The target was a DUF4258 domain-containing protein from Bacteroidales.

Target sequence: MLDSMKFIFSKHAEEQMLRRGLDKDQVLTVIQNPDEIIADDSEEVVIFQSVIKENEQLFLLRVFINRSKQPKRIVTLYKTTKIKKYYEGKI

Starting nanobody, numbered sequentially along the chain: QVKLEESGGGSVQTGGSLRLTCAASGRTPLNYNMGWFRQAPGKEREFVSGIQKVLGLTGYADSVKGRFTISRDNAKNTVDLQMNSLKPEDTAIYYCAAFRVNPTGGYDEDLAYWGQGTQVTVSS

Predicted structure:
């Protein structure tokens, strides 16, 4: 339904993706179809997050996006097993 | 609770233009998109265009790409669909919607909010 937008991945975000075994398609899927978005109207950095399943384990993939610049910039990301700490939906 | 009100429908000749506006009252979750669906006589309702609230990602059905443009005005809480180069095949009832894309790329119809619809008629 939504077209892809061009995003700049920061060097830090790329390093985190390598360390955590994440590829760009996984990250873009969360951006296009987030389970939750955490944003204040005044904040430049917003969080798009989704529960993902890898090898029968559930993780929350959290993607931090600076929306104040064009193209928009993915500044950092991580996946965590501490899902209930950040996520309000049902698992 | 969200209420959606469409305006701007009408009749035009082939090649003409119309601009639809959807005014929203109330709030949706941030991961809801706003956009337009349409239903022609004897057909199922189909996606036309959508726009994401937070990042402004847009999407278009293949049949309307290059002819239709979706835009959002956050101050007025409205979403517009500029429809150019209209064809008889664009004749339908157009519905504003607030909807969530599901993981398969479709949408959750049961969780969507719908306007009442506005008729667009394109004559030869």

All structures and binding outcomes here were predicted by modelling, not measured.

## Round 1: Asn33 to Arg

Swapping Asn33 to Arg in the binder's CDR1 left the modelled interface about as good as before. Asn had only grazed target Leu2, whereas Arg hydrogen-bonded to the backbone of target Gln32. Some packing on target Met1 and Leu2 disappeared elsewhere, possibly cancelling that gain. The starting design remained the parent.

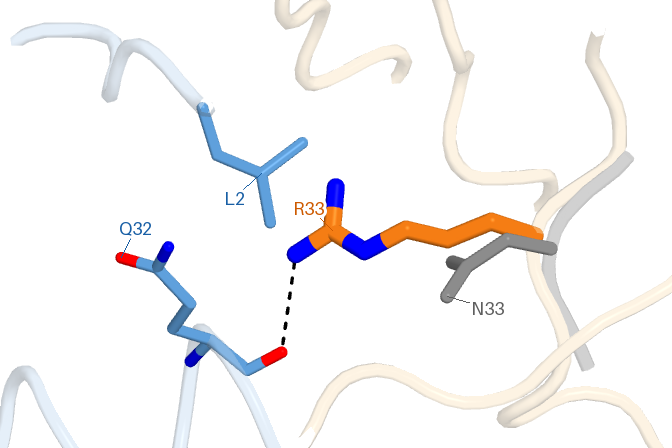
Binder Asn33 (gray) to Arg (orange), with target Leu2 and Gln32 (blue). Dashes in these pictures mark polar contacts in a single prediction; only those that persist from model to model count as bonds in the text.

## Round 2: Two CDR3 swaps

Gly105 to Glu with Tyr107 to Leu was computed to be roughly neutral and was not kept. Glu found no steady partner, and Leu gave up most of Tyr's contact with target Met1. New packing may have compensated: binder Leu57 met target Ile31, and binder Pro103 met target Thr29 and Asn33.

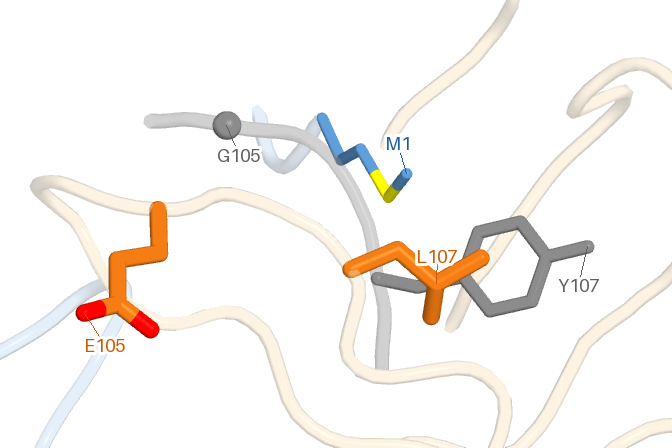
Tyr107 to Leu and Gly105 to Glu, with target Met1.

## Round 3: Asn33 to Leu

The modelled interface improved when binder Asn33 went to Leu, making this the new parent. Leu packed against target Leu2, a hydrophobic neighbor that probably suited it better than polar Asn. Binder Gln52 lost its own Leu2 contact, but Val54 gained a backbone hydrogen bond to target Arg67. Binder Tyr60 and Lys65 also engaged target Asp3, through a backbone hydrogen bond and a salt bridge respectively.

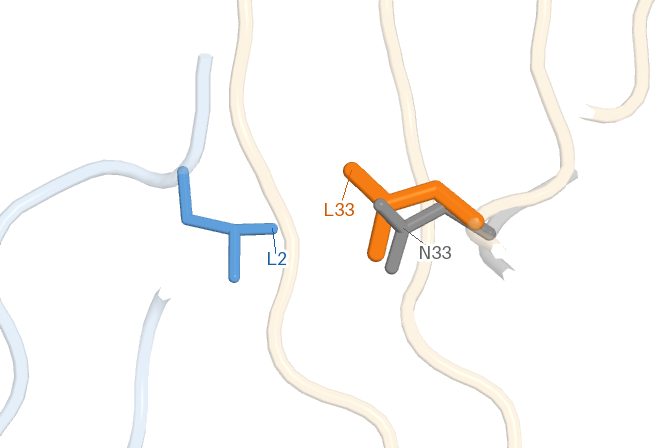
Asn33 to Leu, with target Leu2.

## Round 4: Positions 54 and 105

Val54 to Lys in CDR2 plus Gly105 to His in CDR3 was expected to hurt badly and was dropped. Val had sat against target Ile37, Val46 and Phe48, and the variant could not be placed reliably. A charge on that hydrophobic patch was a plausible cause, though His may have contributed.

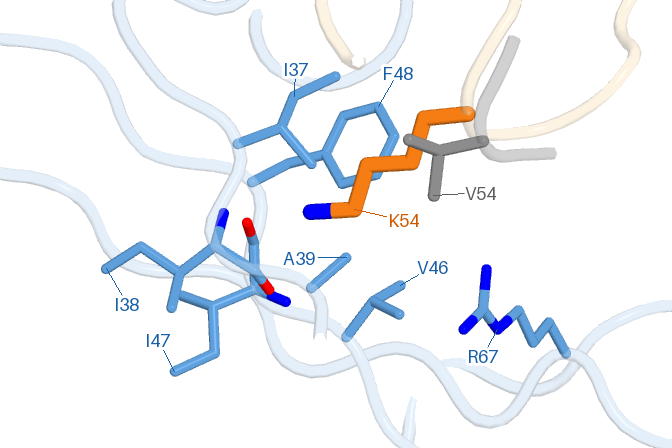
Val54 to Lys, overlaid on the parent's pose, with target Ile37, Val46, Phe48 and Arg67.

## Round 5: Positions 28 and 101

Thr28 to Ile in CDR1 and Val101 to Leu in CDR3 made little predicted difference, so the parent stayed. Position 28 had no stable target contact either way. Leu101 kept Val's contact with target Met1 and added packing and a backbone hydrogen bond to target Asn33, which binder Arg100 also reached. The extra contacts brought no evident benefit.

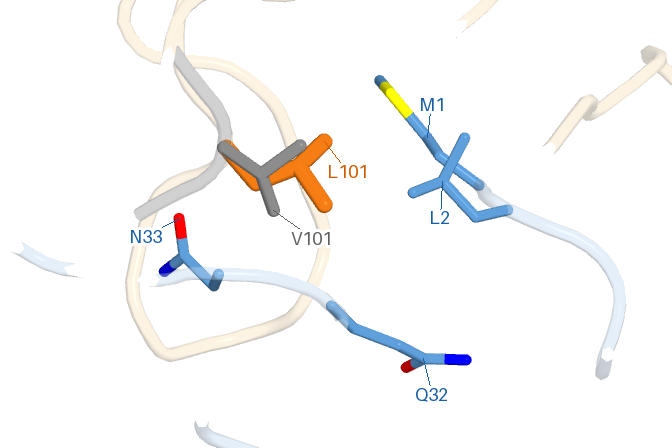
Val101 to Leu, with target Met1 and Asn33.

## Round 6: Three CDR3 swaps

Val101 to Pro, Pro103 to Thr and Tyr107 to Phe were together computed to be favorable, and all were carried forward. Pro101 traded packing on target Met1 for a backbone hydrogen bond to target Asn33, which also bonded to binder Arg100. Thr103 remained at the fringe, and Phe107 rested on Met1 as Tyr had. Similar bonds had appeared in round 5 without benefit, so the contacts alone did not explain the gain.

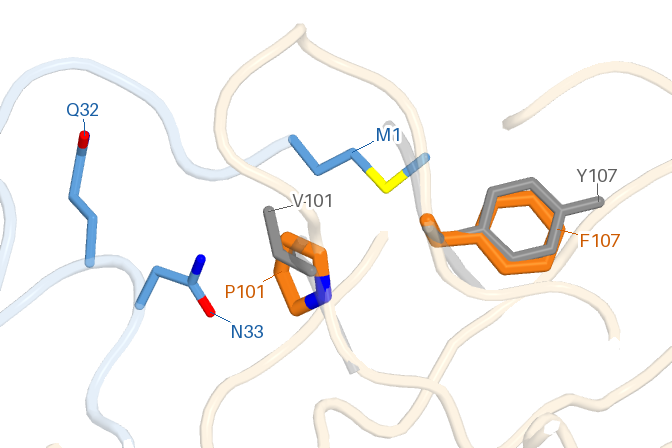
Val101 to Pro and Tyr107 to Phe, with target Met1 and Asn33.

## Round 7: Positions 54, 55 and 107

With Val54 to Tyr, Leu55 to Asn and Phe107 to Leu, the modelled interface deteriorated sharply, and the parent stood. The binder adopted a different pose. Tyr54 only brushed target Arg67, Leu107 left target Met1, and Asn55 lost Leu's packing on target Phe7, Phe48, Ile65 and Lys72. Added bulk and polarity in CDR2 may have spoiled its fit on that largely nonpolar surface.

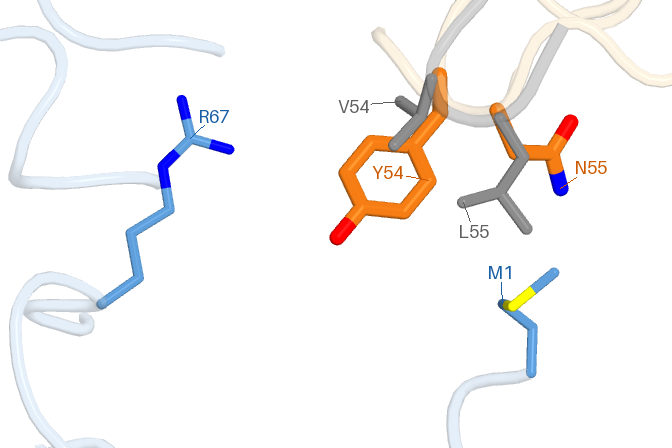
Val54 to Tyr and Leu55 to Asn, with the parent overlaid on the new pose beside target Met1 and Arg67.

## Round 8: A swap in each CDR

Leu33 to Phe, Leu57 to Met and Arg100 to Gln were computed to be strongly unfavorable as a set and were discarded. Phe33 still lay against target Leu2. Met57 kept target Met5 but exchanged Leu2 and Phe7 for Ile31. Gln100 held the backbone of target Pro34 but lost Arg's hydrogen bond to target Asn33 and its salt bridge to Asp35. Binder Gln52 and Leu55 lost hydrogen bonds too, and no single swap could be blamed.

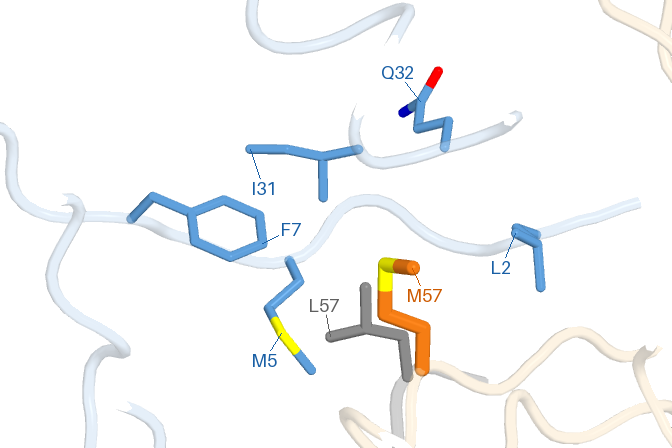
Leu57 to Met, with target Leu2, Met5, Phe7 and Ile31.

## Round 9: Gln52 to Met

Changing Gln52 to Met in CDR2 was expected to hurt a great deal, so Gln stayed. Met preserved packing on target Phe48 and added Leu2, but could not replace the amide's hydrogen bond to the backbone of target Ile31. Binder Phe37 also came off target Met1. This suggested that the polar anchor was worth more than extra hydrophobic contact.

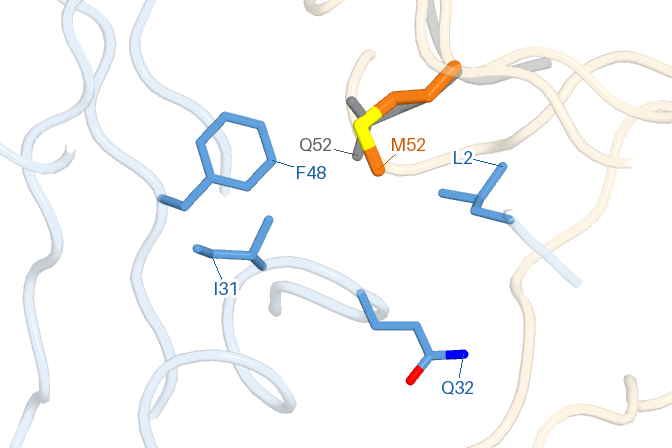
Gln52 to Met, with target Leu2, Ile31 and Phe48.

## Round 10: Arg100 to Asn

The modelled interface deteriorated with Arg100 to Asn in CDR3, and the swap was rejected. Arg had formed a salt bridge with target Asp35 and hydrogen bonds to target Asn33 and the Pro34 backbone. Asn made no lasting contact, presumably lacking the reach and charge. The backbone bond from binder Leu55 to target Lys72 went as well.

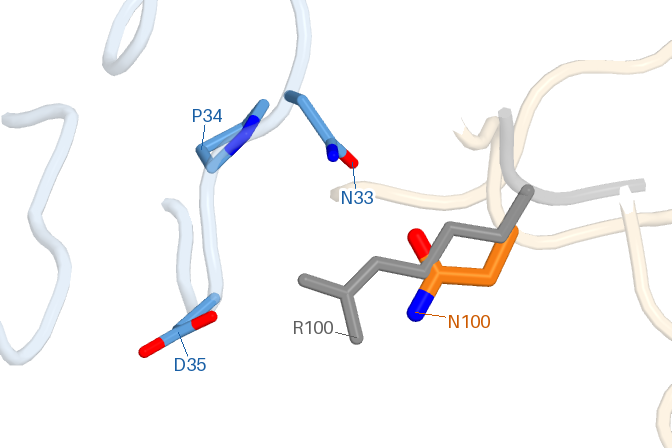
Arg100 to Asn, with target Asn33, Pro34 and Asp35.

## Round 11: Positions 28 and 107

Thr28 to Ile combined with Phe107 to Val was expected to help, and the pair entered the parent. Ile28, like Thr, had no steady partner, while the smaller Val107 kept little of Phe's contact with target Met1. Binder Pro101 gained packing on target Asn33. CDR3 may have settled differently, but neither swap's own contacts explained the improvement.

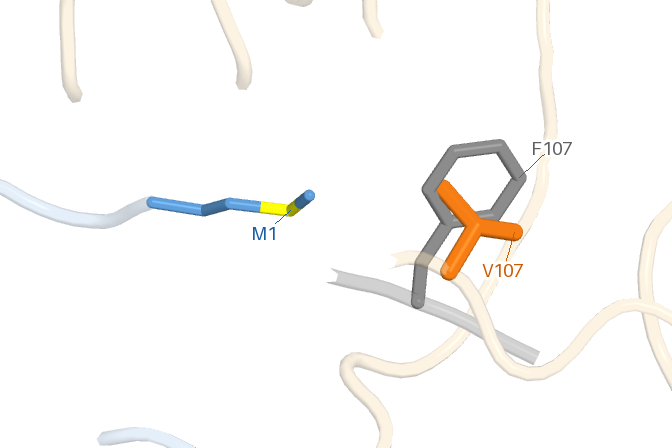
Phe107 to Val, with target Met1.

## Round 12: Positions 50, 55 and 105

Gly50 to Leu, Leu55 to Phe and Gly105 to Lys were computed to be highly unfavorable together and were not adopted. No dependable pose emerged. The glycines had lain close to target Leu2 and Met1 respectively, and Leu55 had nestled among target Phe7, Phe48 and Ile65. Every swap added bulk, so crowding was possible at any of these sites.

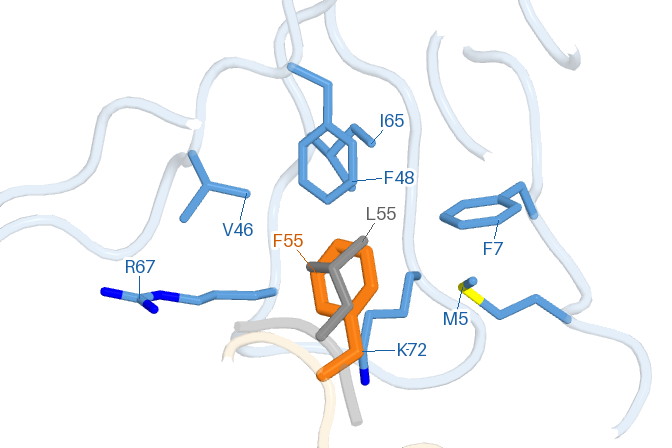
Leu55 to Phe, with target Phe7, Phe48, Ile65 and Lys72.

## Round 13: Two CDR2 swaps

After Leu55 to Tyr and Gly59 to His, the modelled interface deteriorated severely, leaving the parent unchanged. The binder's placement became uncertain. Tyr may have been too large for Leu's hydrophobic site, or His may have crowded target Met1, Leu2 and Asp3, which Gly59 had only skimmed.

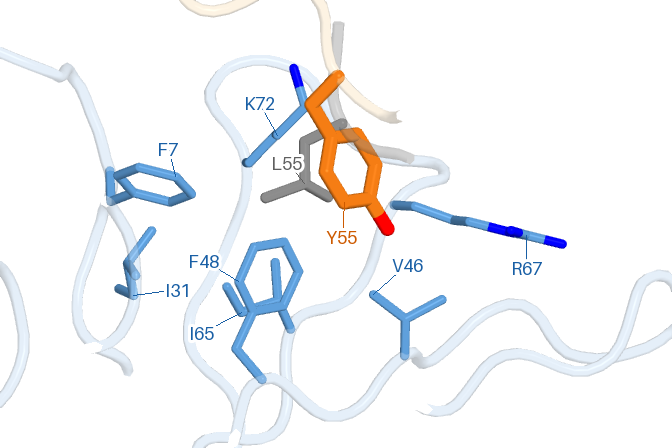
Leu55 to Tyr, with target Phe7, Phe48, Ile65 and Lys72.

## Round 14: Leu33 to Asn

Reverting binder Leu33 to Asn was expected to hurt greatly, so Leu was retained. Packing on target Leu2 faded to a slight touch, binder Phe37 left target Met1, and binder Leu55 lost its backbone bond to target Lys72. As in round 3, Leu33 seemed to support contacts beyond its own.

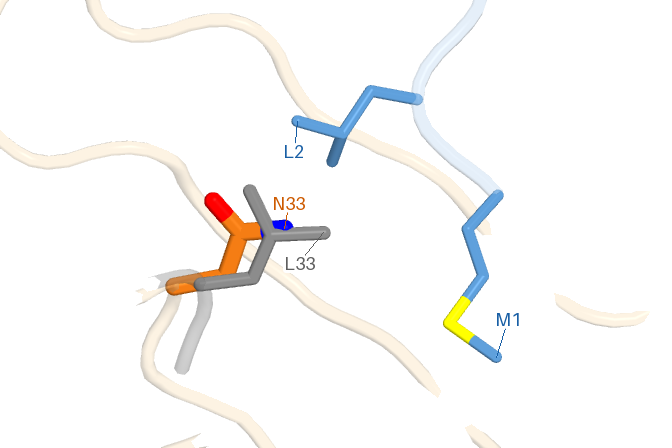
Leu33 to Asn, with target Met1 and Leu2.

## Round 15: Positions 33, 54 and 55

The combination of Leu33 to Ile, Val54 to Thr and Leu55 to Tyr was computed to be very unfavorable and was set aside. It altered the branching beside target Leu2, added a hydroxyl where Val had met target Ile37, Val46 and Phe48, and put a ring in Leu55's site. Without a trustworthy pose, contacts could not show what had mattered.

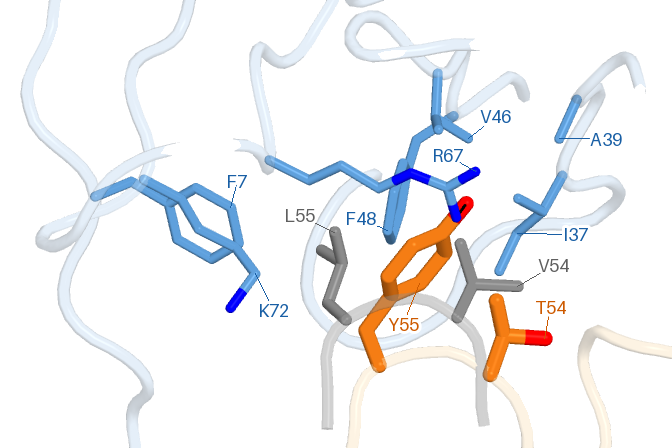
Leu55 to Tyr and Val54 to Thr, with target Phe7, Ile37, Val46 and Phe48.

## Round 16: Positions 52 and 101

Gln52 to Val with Pro101 to Gly made the modelled interface deteriorate steeply, and neither was kept. The variant had no convincing pose. Val could not supply Gln's hydrogen bond to the backbone of target Ile31, and Gly may have loosened CDR3 where Pro had met target Asn33.

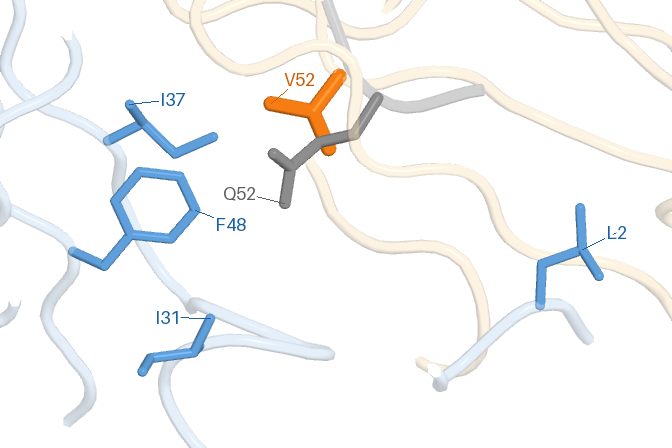
Gln52 to Val, with target Ile31 and Phe48.

## What the predictions favored

The best design was the parent from round 11, predicted to be far better than the start. It carried Thr28 to Ile, Asn33 to Leu, Val101 to Pro, Pro103 to Thr and Tyr107 to Val.

Final sequence: QVKLEESGGGSVQTGGSLRLTCAASGRIPLNYLMGWFRQAPGKEREFVSGIQKVLGLTGYADSVKGRFTISRDNAKNTVDLQMNSLKPEDTAIYYCAAFRPNTTGGVDEDLAYWGQGTQVTVSS

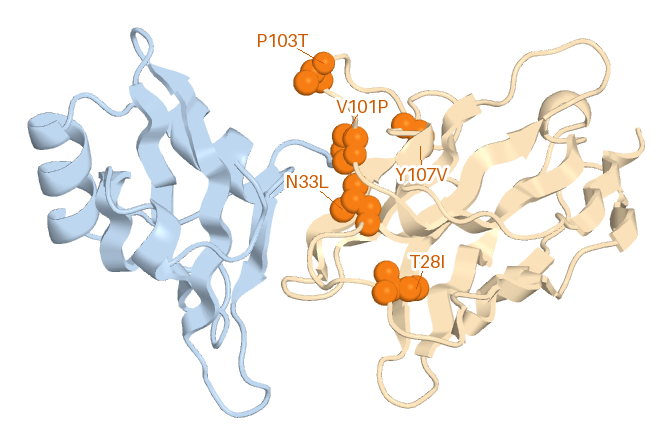
The final complex, with the target pale blue, the binder pale orange and side chains changed from the start as orange spheres.

The predictions favored aliphatic side chains on the target's hydrophobic surface. Binder Leu33 against target Leu2 had the clearest support, from single swaps in both directions. In CDR2, Val54 covered target Ile37, Val46 and Phe48, Leu55 sat among Phe7, Phe48 and Ile65, and Leu57 met Leu2, Met5 and Phe7. Binder Phe37, Phe47 and Phe99 surrounded target Met1, and position 107 did not need a ring.

They also favored specific polar partners: an amide at binder position 52 for the backbone of target Ile31, and a long, positive Arg100 for target Asp35. Binder Asn31 held the target backbone at Pro34 and Asp35, and binder Thr58, Tyr60 and Lys65 held target Asp3, though these positions were never varied.

The changes to avoid were Asn at binder position 33, a nonpolar residue at 52 and a shorter, neutral one at 100. Bulky or polar replacements at 54 and 55 also consistently accompanied large predicted losses, although they were only tried alongside other swaps.